The starting design is a 67-residue minibinder of four helices, modelled in complex with the DNA-binding protein VF530 from Pseudoalteromonas. The sequence used for the target may be a single domain of that protein. All structures and binding outcomes described here are computed, and none has been measured.

Target sequence: MSNEELFGNNPLQGVKLEQVVSELVDQYGWELLHAYLQLNCFKNNPDLKSAAKFLRKTQWAQDKVENFYLYRLKNLPKPDDVQYQLPPRDRVIPEDHKPGEPCELSFSDAKRIQAKKEAKDRARTRKQRSNETNPWGN

Starting binder sequence: GPSEAVRRARRYAEYIAHNDDDDDEDEDARRLARVLRSLGSEPGEVLAPLRLNPRMQRRVLAYLAAQ

This is the structural model for those sequences.
Amino acid sequence: MSNEELFGNNPLQGVKLEQVVSELVDQYGWELLHAYLQLNCFKNNPDLKSAAKFLRKTQWAQDKVENFYLYRLKNLPKPDDVQYQLPPRDRVIPEDHKPGEPCELSFSDAKRIQAKKEAKDRARTRKQRSNETNPWGN
Amino acid sequence: GPSEAVRRARRYAEYIAHNDDDDDEDEDARRLARVLRSLGSEPGEVLAPLRLNPRMQRRVLAYLAAQ
């Protein structure tokens, strides 16, 4: 099966990383992207070339941005487990999964997501301490 | 060098370690454990090079042990 037959429905196919960042910035802006993605390349003097350069060097960050492109900007349905474990560019997107209108994002939603993550981190720290002897008596 | 399967597991583990958008870290640990089990390697020897954060590593090991 050819690459076009496997990957032709993947919106990342043939799209350079700088263009991925450009489309995200055009839709959401640097500040909103930083609020959701928590990447310093979107906060500290952001520009397309430096952000793309960082992402090329840092595979986990590139995967995070490209996941955001597929499932927030292009609003594709979530992948199955097999596809989710692949790099976003290597995923086979089913023909019935069509890009939709970009997800509406907000700073308040980004703050809610971050607060949930911080609460989970606190709960795990507390559970870890109760499973191990805590020399400080917490 | 490492096989393609090991490289993919490492890349996925690094993504999981840095991904704050995932609402179900427990499910991510299950997925990674399933991938590592399919590799047929001793779990500790494969996990150490992946450099997972300690809480994720503990969860992955728990799922590996439960099977």

In the starting model, helix 1 of the binder supplies much of the contact. Its Arg11 pairs with target Asp63 and lies against Gln59 and Pro87, while Arg8 rests on target Leu86. Binder Tyr12 covers target Tyr84 and Gln85, Tyr15 lies along Asp63 and Lys64, and His18 sits against Trp60, with its backbone hydrogen-bonded to Lys64. The acidic loop after helix 1 faces target lysines, and its Asp20 forms a salt bridge with Lys64. On helix 2, binder Arg31 and Arg34 both pair with target Asp81, near which binder Glu27 places a like charge. On helix 4, binder Arg55 pairs with target Asp121, although it and Arg59 also lie close to the like-charged Arg124.

The first step combines two substitutions, D22W in the loop and R31W on helix 2. Predicted affinity of the binder for the target following D22W and R31W decreases relative to the current lead, here the starting design, which is retained. In that lead, binder Asp22 only grazes target Lys120, whereas Arg31 pairs with Asp81 and covers Tyr84. The variant's pose is too uncertain to supply new contacts. Trp31 cannot replace the positive charge facing Asp81, a likely part of the loss, but the two substitutions are not separated.

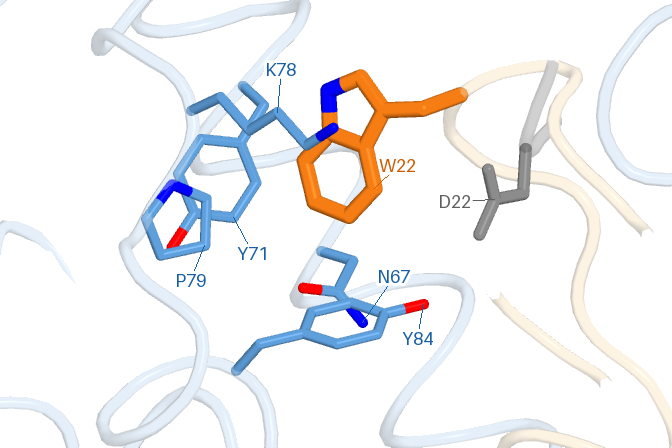
Close-up of D22W, with the old side chain gray, the new one orange and target residues Asn67, Tyr71, Lys78, Pro79 and Tyr84 blue. Here and below, any dashes link polar atoms that lie close in one sampled model; the text counts only contacts that most of the models share.

The next step places E25W and R31I together on helix 2. Once the E25W and R31I variant is adopted, the binder is predicted to bind the target far more loosely than the current lead, which remains in place. Glu25 of the binder has only a marginal contact with target Lys120, while Arg31 again gives up its salt bridge with Asp81 and its packing on Tyr84. No reliable new pose emerges. Isoleucine is uncharged, so it plausibly leaves Asp81 unanswered, though E25W may share the blame.

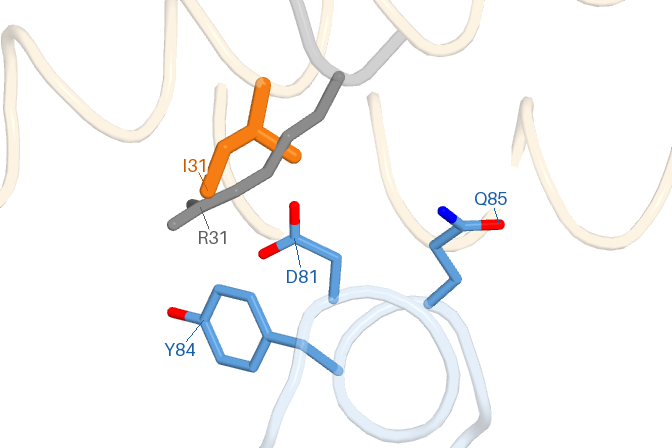
Close-up of R31I, with target residues Asp81, Tyr84 and Gln85.

Another step pairs Y15L on helix 1 with R34I on helix 2. Following Y15L and R34I, the target is predicted to be bound much worse than by the current lead, and neither substitution is kept. Binder Tyr15 originally lies against target Asp63 and Lys64, and Arg34 forms a salt bridge with Asp81. The model does not settle on a pose for the variant. Leucine lacks an aromatic ring and isoleucine lacks a charge; either loss could matter, and this step cannot apportion them.

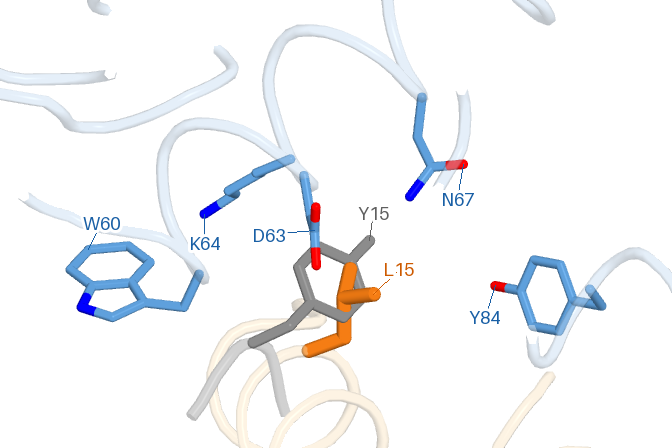
Close-up of Y15L, with target residues Trp60, Asp63, Lys64, Asn67 and Tyr84.

R8H and Y15W, both on helix 1, are then introduced together. Owing to R8H and Y15W, the predicted complex weakens greatly against the current lead, which is unchanged. The original Arg8 rests on target Leu86, and Tyr15 lies against Asp63 and Lys64; where their replacements would sit is unclear. Tryptophan keeps an aromatic ring but is larger than tyrosine, so a poor fit at position 15 is possible. The accompanying R8H leaves that unproven.

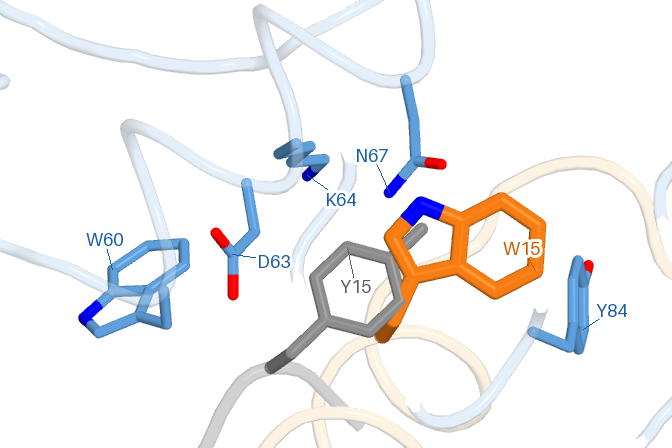
Close-up of Y15W, with target residues Trp60, Asp63, Lys64, Asn67 and Tyr84.

The following step joins I16L on helix 1 with L52E on helix 3. Predicted affinity of the binder for the target following I16L and L52E increases relative to the current lead, and the pair is carried forward as the new lead. Neither position has a steady contact with the target before or after the change. The contacts therefore do not explain the gain, nor do they show which substitution is responsible.

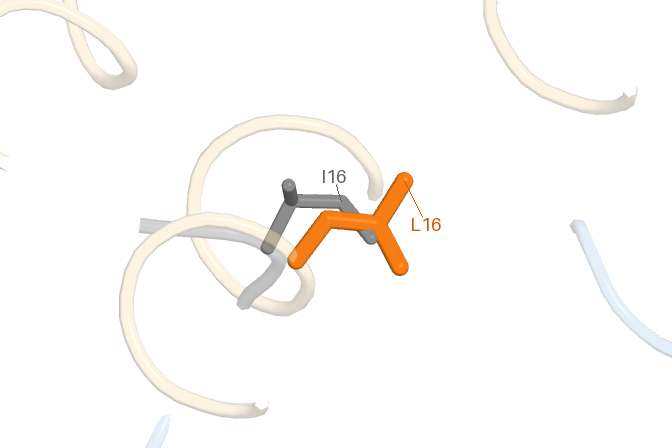
Close-up of I16L, where no target residue is close enough to be drawn.

R55E, a single substitution on helix 4, reverses a charge. Once the R55E variant is adopted, the binder is predicted to bind the target about as before, and the current lead stands. Binder Arg55 pairs with target Asp121 and packs on Arg124; Glu55 loses the salt bridge but still packs on Arg124. Nearby, binder Arg58 no longer crowds Arg124 with like charge, while Tyr15 loses its packing on target Asn67. An acid beside Arg124 may offset the lost pairing with Asp121.

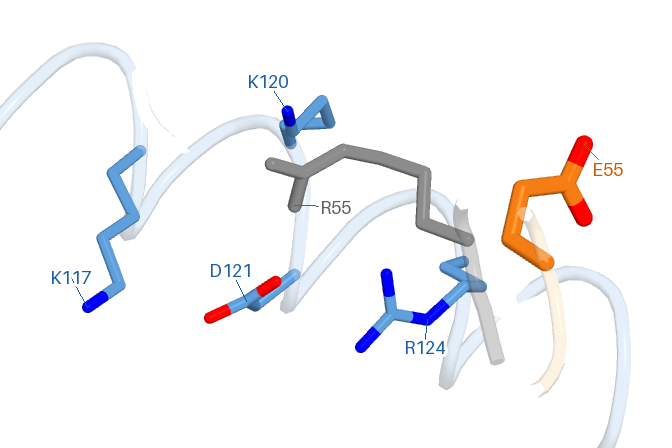
Close-up of R55E, with target residues Lys117, Lys120, Asp121 and Arg124.

In the loop, D22H is tried alone. Following D22H, the target is predicted to be bound about as well as by the current lead, which is kept. In this lead, binder Asp22 pairs with target Lys120, packs on Lys116 and Lys120, and hydrogen-bonds to the backbone of Lys117. His22 has only slight contact with Tyr84 and Lys120, and binder Arg55 loses its packing on Arg124. The binder's other loop acids may compensate for the missing charge.

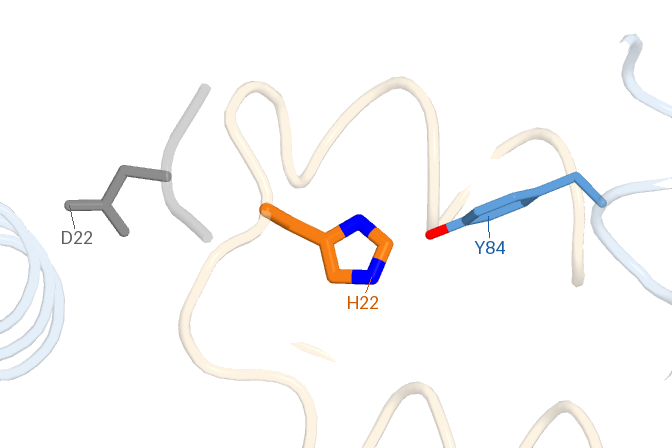
Close-up of D22H, with the old binder laid onto the new pose and target residue Tyr84 shown.

H18N changes the end of helix 1. Owing to H18N, the predicted complex weakens greatly against the current lead, and histidine is retained. Binder His18 packs on target Trp60, while its backbone, not its side chain, hydrogen-bonds to Lys64. The variant has no dependable pose for comparison. Asparagine is polar but has no ring to lay against Trp60, which probably contributes to the loss.

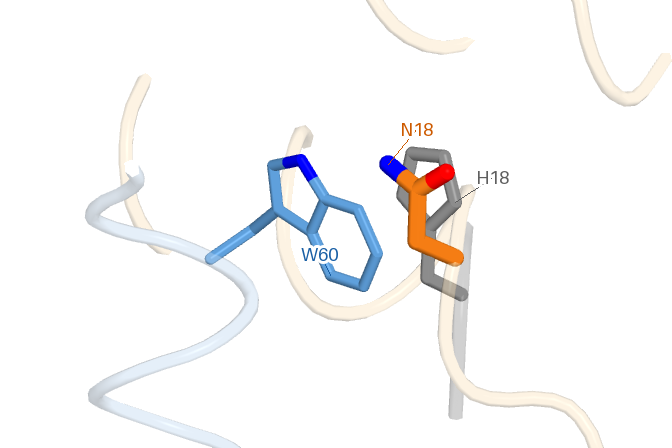
Close-up of H18N, with target residue Trp60.

R31E returns to helix 2, this time as a lone substitution. Predicted affinity of the binder for the target following R31E decreases sharply relative to the current lead, so Arg31 stays. That arginine packs on target Asp81 and Tyr84 and forms a salt bridge with Asp81, whereas the placement of Glu31 is unresolved. Glutamate would bring a negative charge towards the negative Asp81, so repulsion is the likely reason.

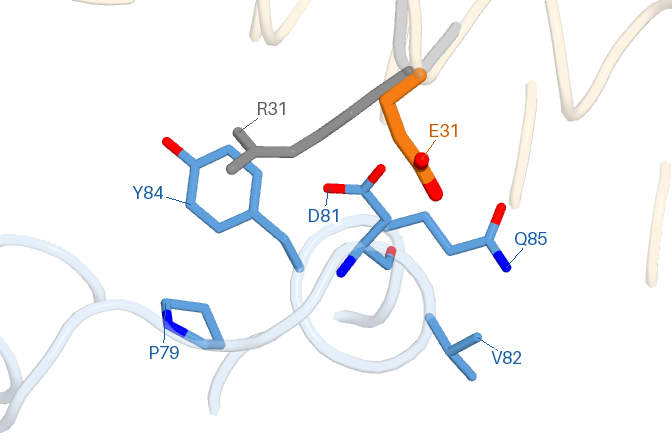
Close-up of R31E, with the variant laid onto the earlier design's pose and target residues Pro79, Asp81, Val82, Tyr84 and Gln85 shown.

Y12F and H18W are next combined on helix 1. Once the Y12F and H18W variant is adopted, the binder is predicted to bind the target far more loosely than the current lead, which does not change. Binder Tyr12 packs on target Tyr84 and Gln85, and His18 on Trp60; the new side chains have no trustworthy placement. Trp18 is aromatic but much larger than histidine, so it may not fit, while Phe12 loses a polar hydroxyl. Their effects cannot be separated.

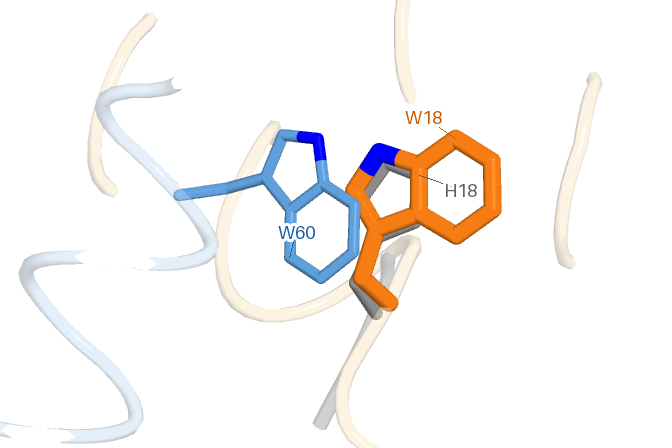
Close-up of H18W, with the variant laid onto the earlier design's pose and target residue Trp60 shown.

L64V trims a side chain on helix 4. Following L64V, the target is predicted to be bound about as well as by the current lead, which is retained. Position 64 makes no steady contact with the target in either form. The one recorded shift is elsewhere, where binder Tyr15 loses its packing on target Asn67. A small change between two hydrophobic side chains away from the interface would be expected to matter little.

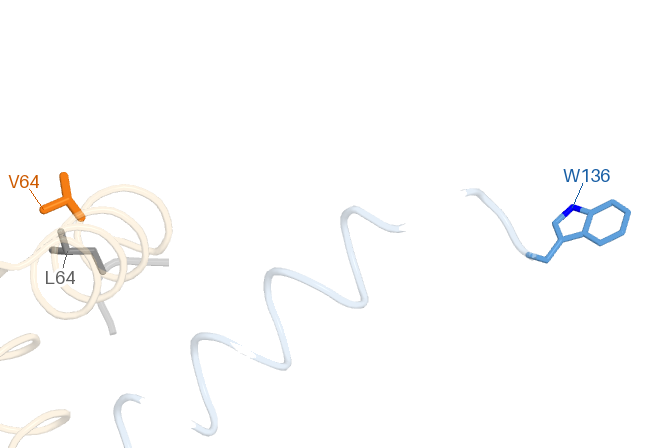
Close-up of L64V, with target residue Trp136.

E27Q on helix 2 and R55Q on helix 4 each remove a charge. Owing to E27Q and R55Q, the predicted complex stays about as strong as the current lead, and neither is adopted. Gln27 no longer sets a like charge near target Asp81. Gln55 gives up the salt bridge with Asp121 but hydrogen-bonds to Arg124 and still packs on it. Binder Asp20 and Glu25 gain salt bridges with Arg124, while the His18 backbone loses its hydrogen bond to Lys64 and Tyr15 its packing on Asn67. These gains and losses may roughly cancel.

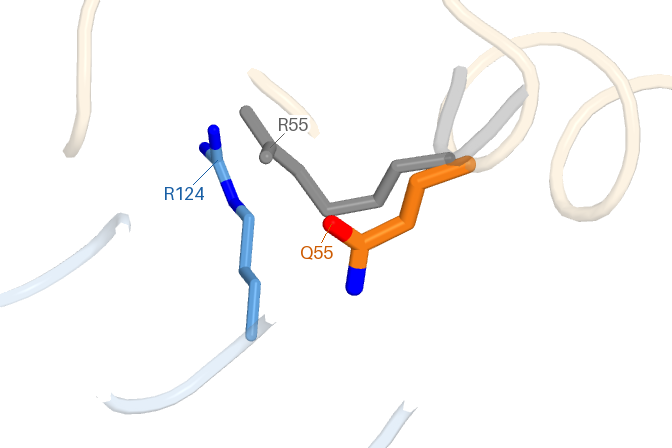
Close-up of R55Q, with the old binder laid onto the new pose and target residue Arg124 shown.

Q57Y and L64I are introduced together on helix 4. Predicted affinity of the binder for the target following Q57Y and L64I is maintained at about the level of the current lead, which stands. Neither position has a steady target contact before or after substitution, so little effect is unsurprising, even with a larger aromatic side chain at position 57.

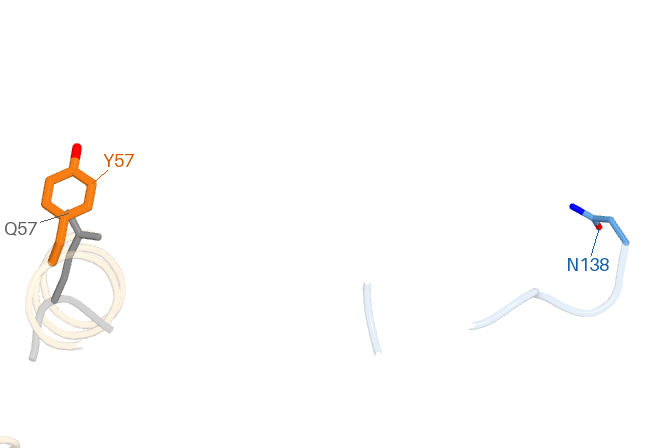
Close-up of Q57Y, with target residue Asn138.

D20N is a single substitution in the loop. Once the D20N variant is adopted, the binder is predicted to bind the target more tightly than the current lead, and it becomes the new lead. Asp20 of the binder pairs with target Lys117; Asn20 instead hydrogen-bonds to the backbone of Tyr36. Binder Pro54 also gains packing on Arg124, while Asp24 loses a salt bridge with Lys78. A neutral polar side chain may suit this spot better than a charge, even though salt bridges are given up.

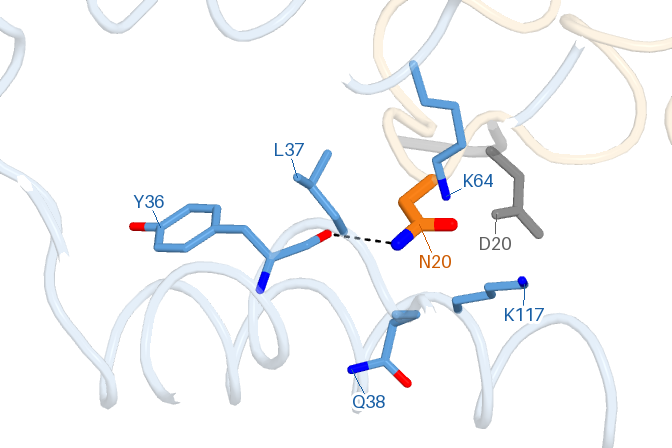
Close-up of D20N, with target residues Tyr36, Leu37, Gln38, Lys64 and Lys117.

Y12I and Y15F then alter both helix 1 tyrosines. Following Y12I and Y15F, the target is predicted to be bound much worse than by the current lead, and both tyrosines remain. Ile12 still packs on target Tyr84 and Gln85, and Phe15 on Asp63 and Lys64. The losses lie elsewhere: binder Arg8 leaves Leu86 and Asp90, and Asn20 loses its hydrogen bond to the Tyr36 backbone, while Arg31 gains one to the Pro79 backbone. Both substitutions remove a polar hydroxyl, but the contacts do not fully explain so large a drop.

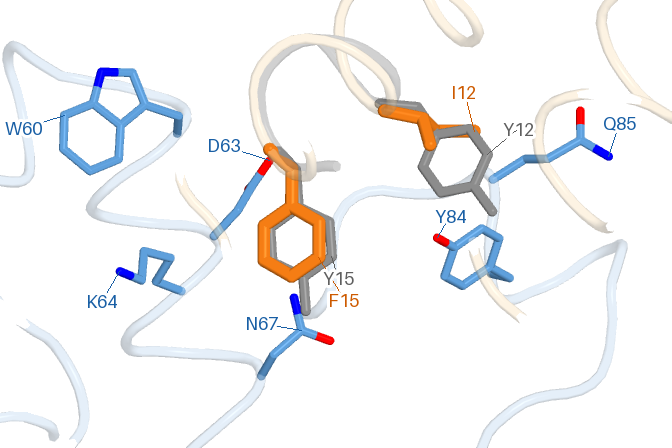
Close-up of Y15F and Y12I, with target residues Trp60, Asp63, Lys64, Asn67, Tyr84 and Gln85.

Y12W and E14Q are made together on helix 1. Owing to Y12W and E14Q, the predicted complex strengthens relative to the current lead, and both are carried forward. Trp12 keeps the packing on target Tyr84 and Gln85 and adds a hydrogen bond to the Tyr84 backbone; Gln14 packs on Trp60 as Glu14 did. Binder Tyr15 and Asp28 also gain contact with Tyr84, while Arg8 loses its salt bridge with Asp90 and Pro54 its packing on Arg124. Tryptophan's large, partly polar ring plausibly helps, but E14Q may contribute.

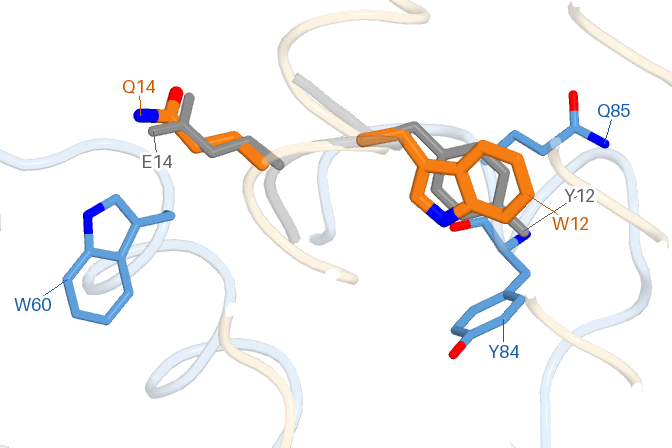
Close-up of Y12W and E14Q, with target residues Trp60, Tyr84 and Gln85.

D23E lengthens an acidic side chain in the loop. Predicted affinity of the binder for the target following D23E is maintained at about the level of the current lead, which keeps aspartate. Asp23 of the binder pairs with target Lys116, whereas Glu23 pairs with Arg112. One salt bridge replaces another and the charge is unchanged, which probably accounts for the similar result.

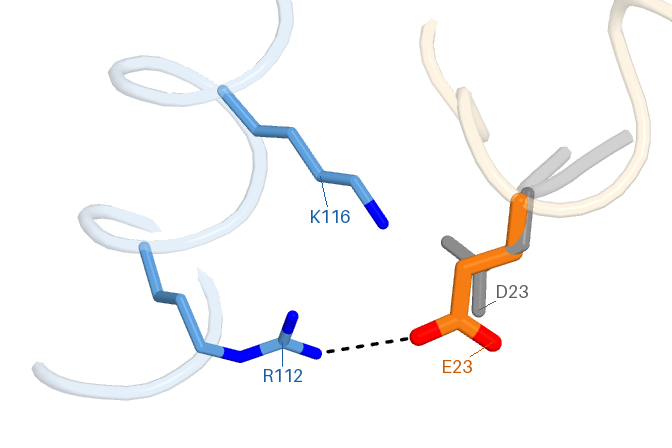
Close-up of D23E, with target residues Arg112 and Lys116.

The best design overall is therefore the lead carrying I16L, L52E, D20N, Y12W and E14Q, which is predicted to bind far more strongly than the starting design.

Final binder sequence: GPSEAVRRARRWAQYLAHNNDDDDEDEDARRLARVLRSLGSEPGEVLAPLRENPRMQRRVLAYLAAQ

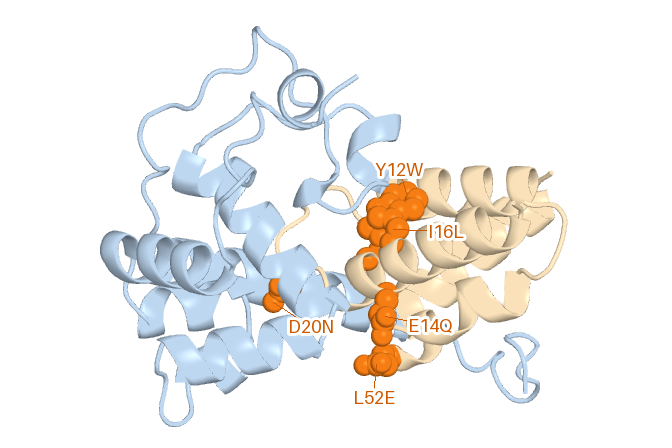
The whole final complex, with the target pale blue, the binder pale orange and the side chains that differ from the start shown as orange spheres.

For this target, the predictions favor a helix 1 that presents aromatic side chains to Trp60, Lys64 and Tyr84. Position 18 favors histidine: asparagine alone is costly, and tryptophan fails in company with Y12F. Position 12 favors tryptophan, though its gain arrives with E14Q. Tyrosine is the safest choice at position 15, where leucine, tryptophan and phenylalanine all accompany large losses, never in isolation. Arg11 fits the site by pairing with Asp63, but it is never varied.

On helix 2, position 31 calls for arginine to answer Asp81. Glutamate there is clearly unfavorable, and tryptophan and isoleucine appear only in weakened pairs. Arg34 makes the same salt bridge, but its own importance is untested. In the loop, asparagine is favored at position 20, while an acid at position 23 can pair with either Lys116 or Arg112. Positions 22 and 55 tolerate changes of charge, so a visible salt bridge is not always essential. The predictions advise against putting an acid opposite Asp81 or giving up the histidine that covers Trp60. They also leave the benefit of I16L with L52E unexplained, a reminder that direct contacts do not account for everything.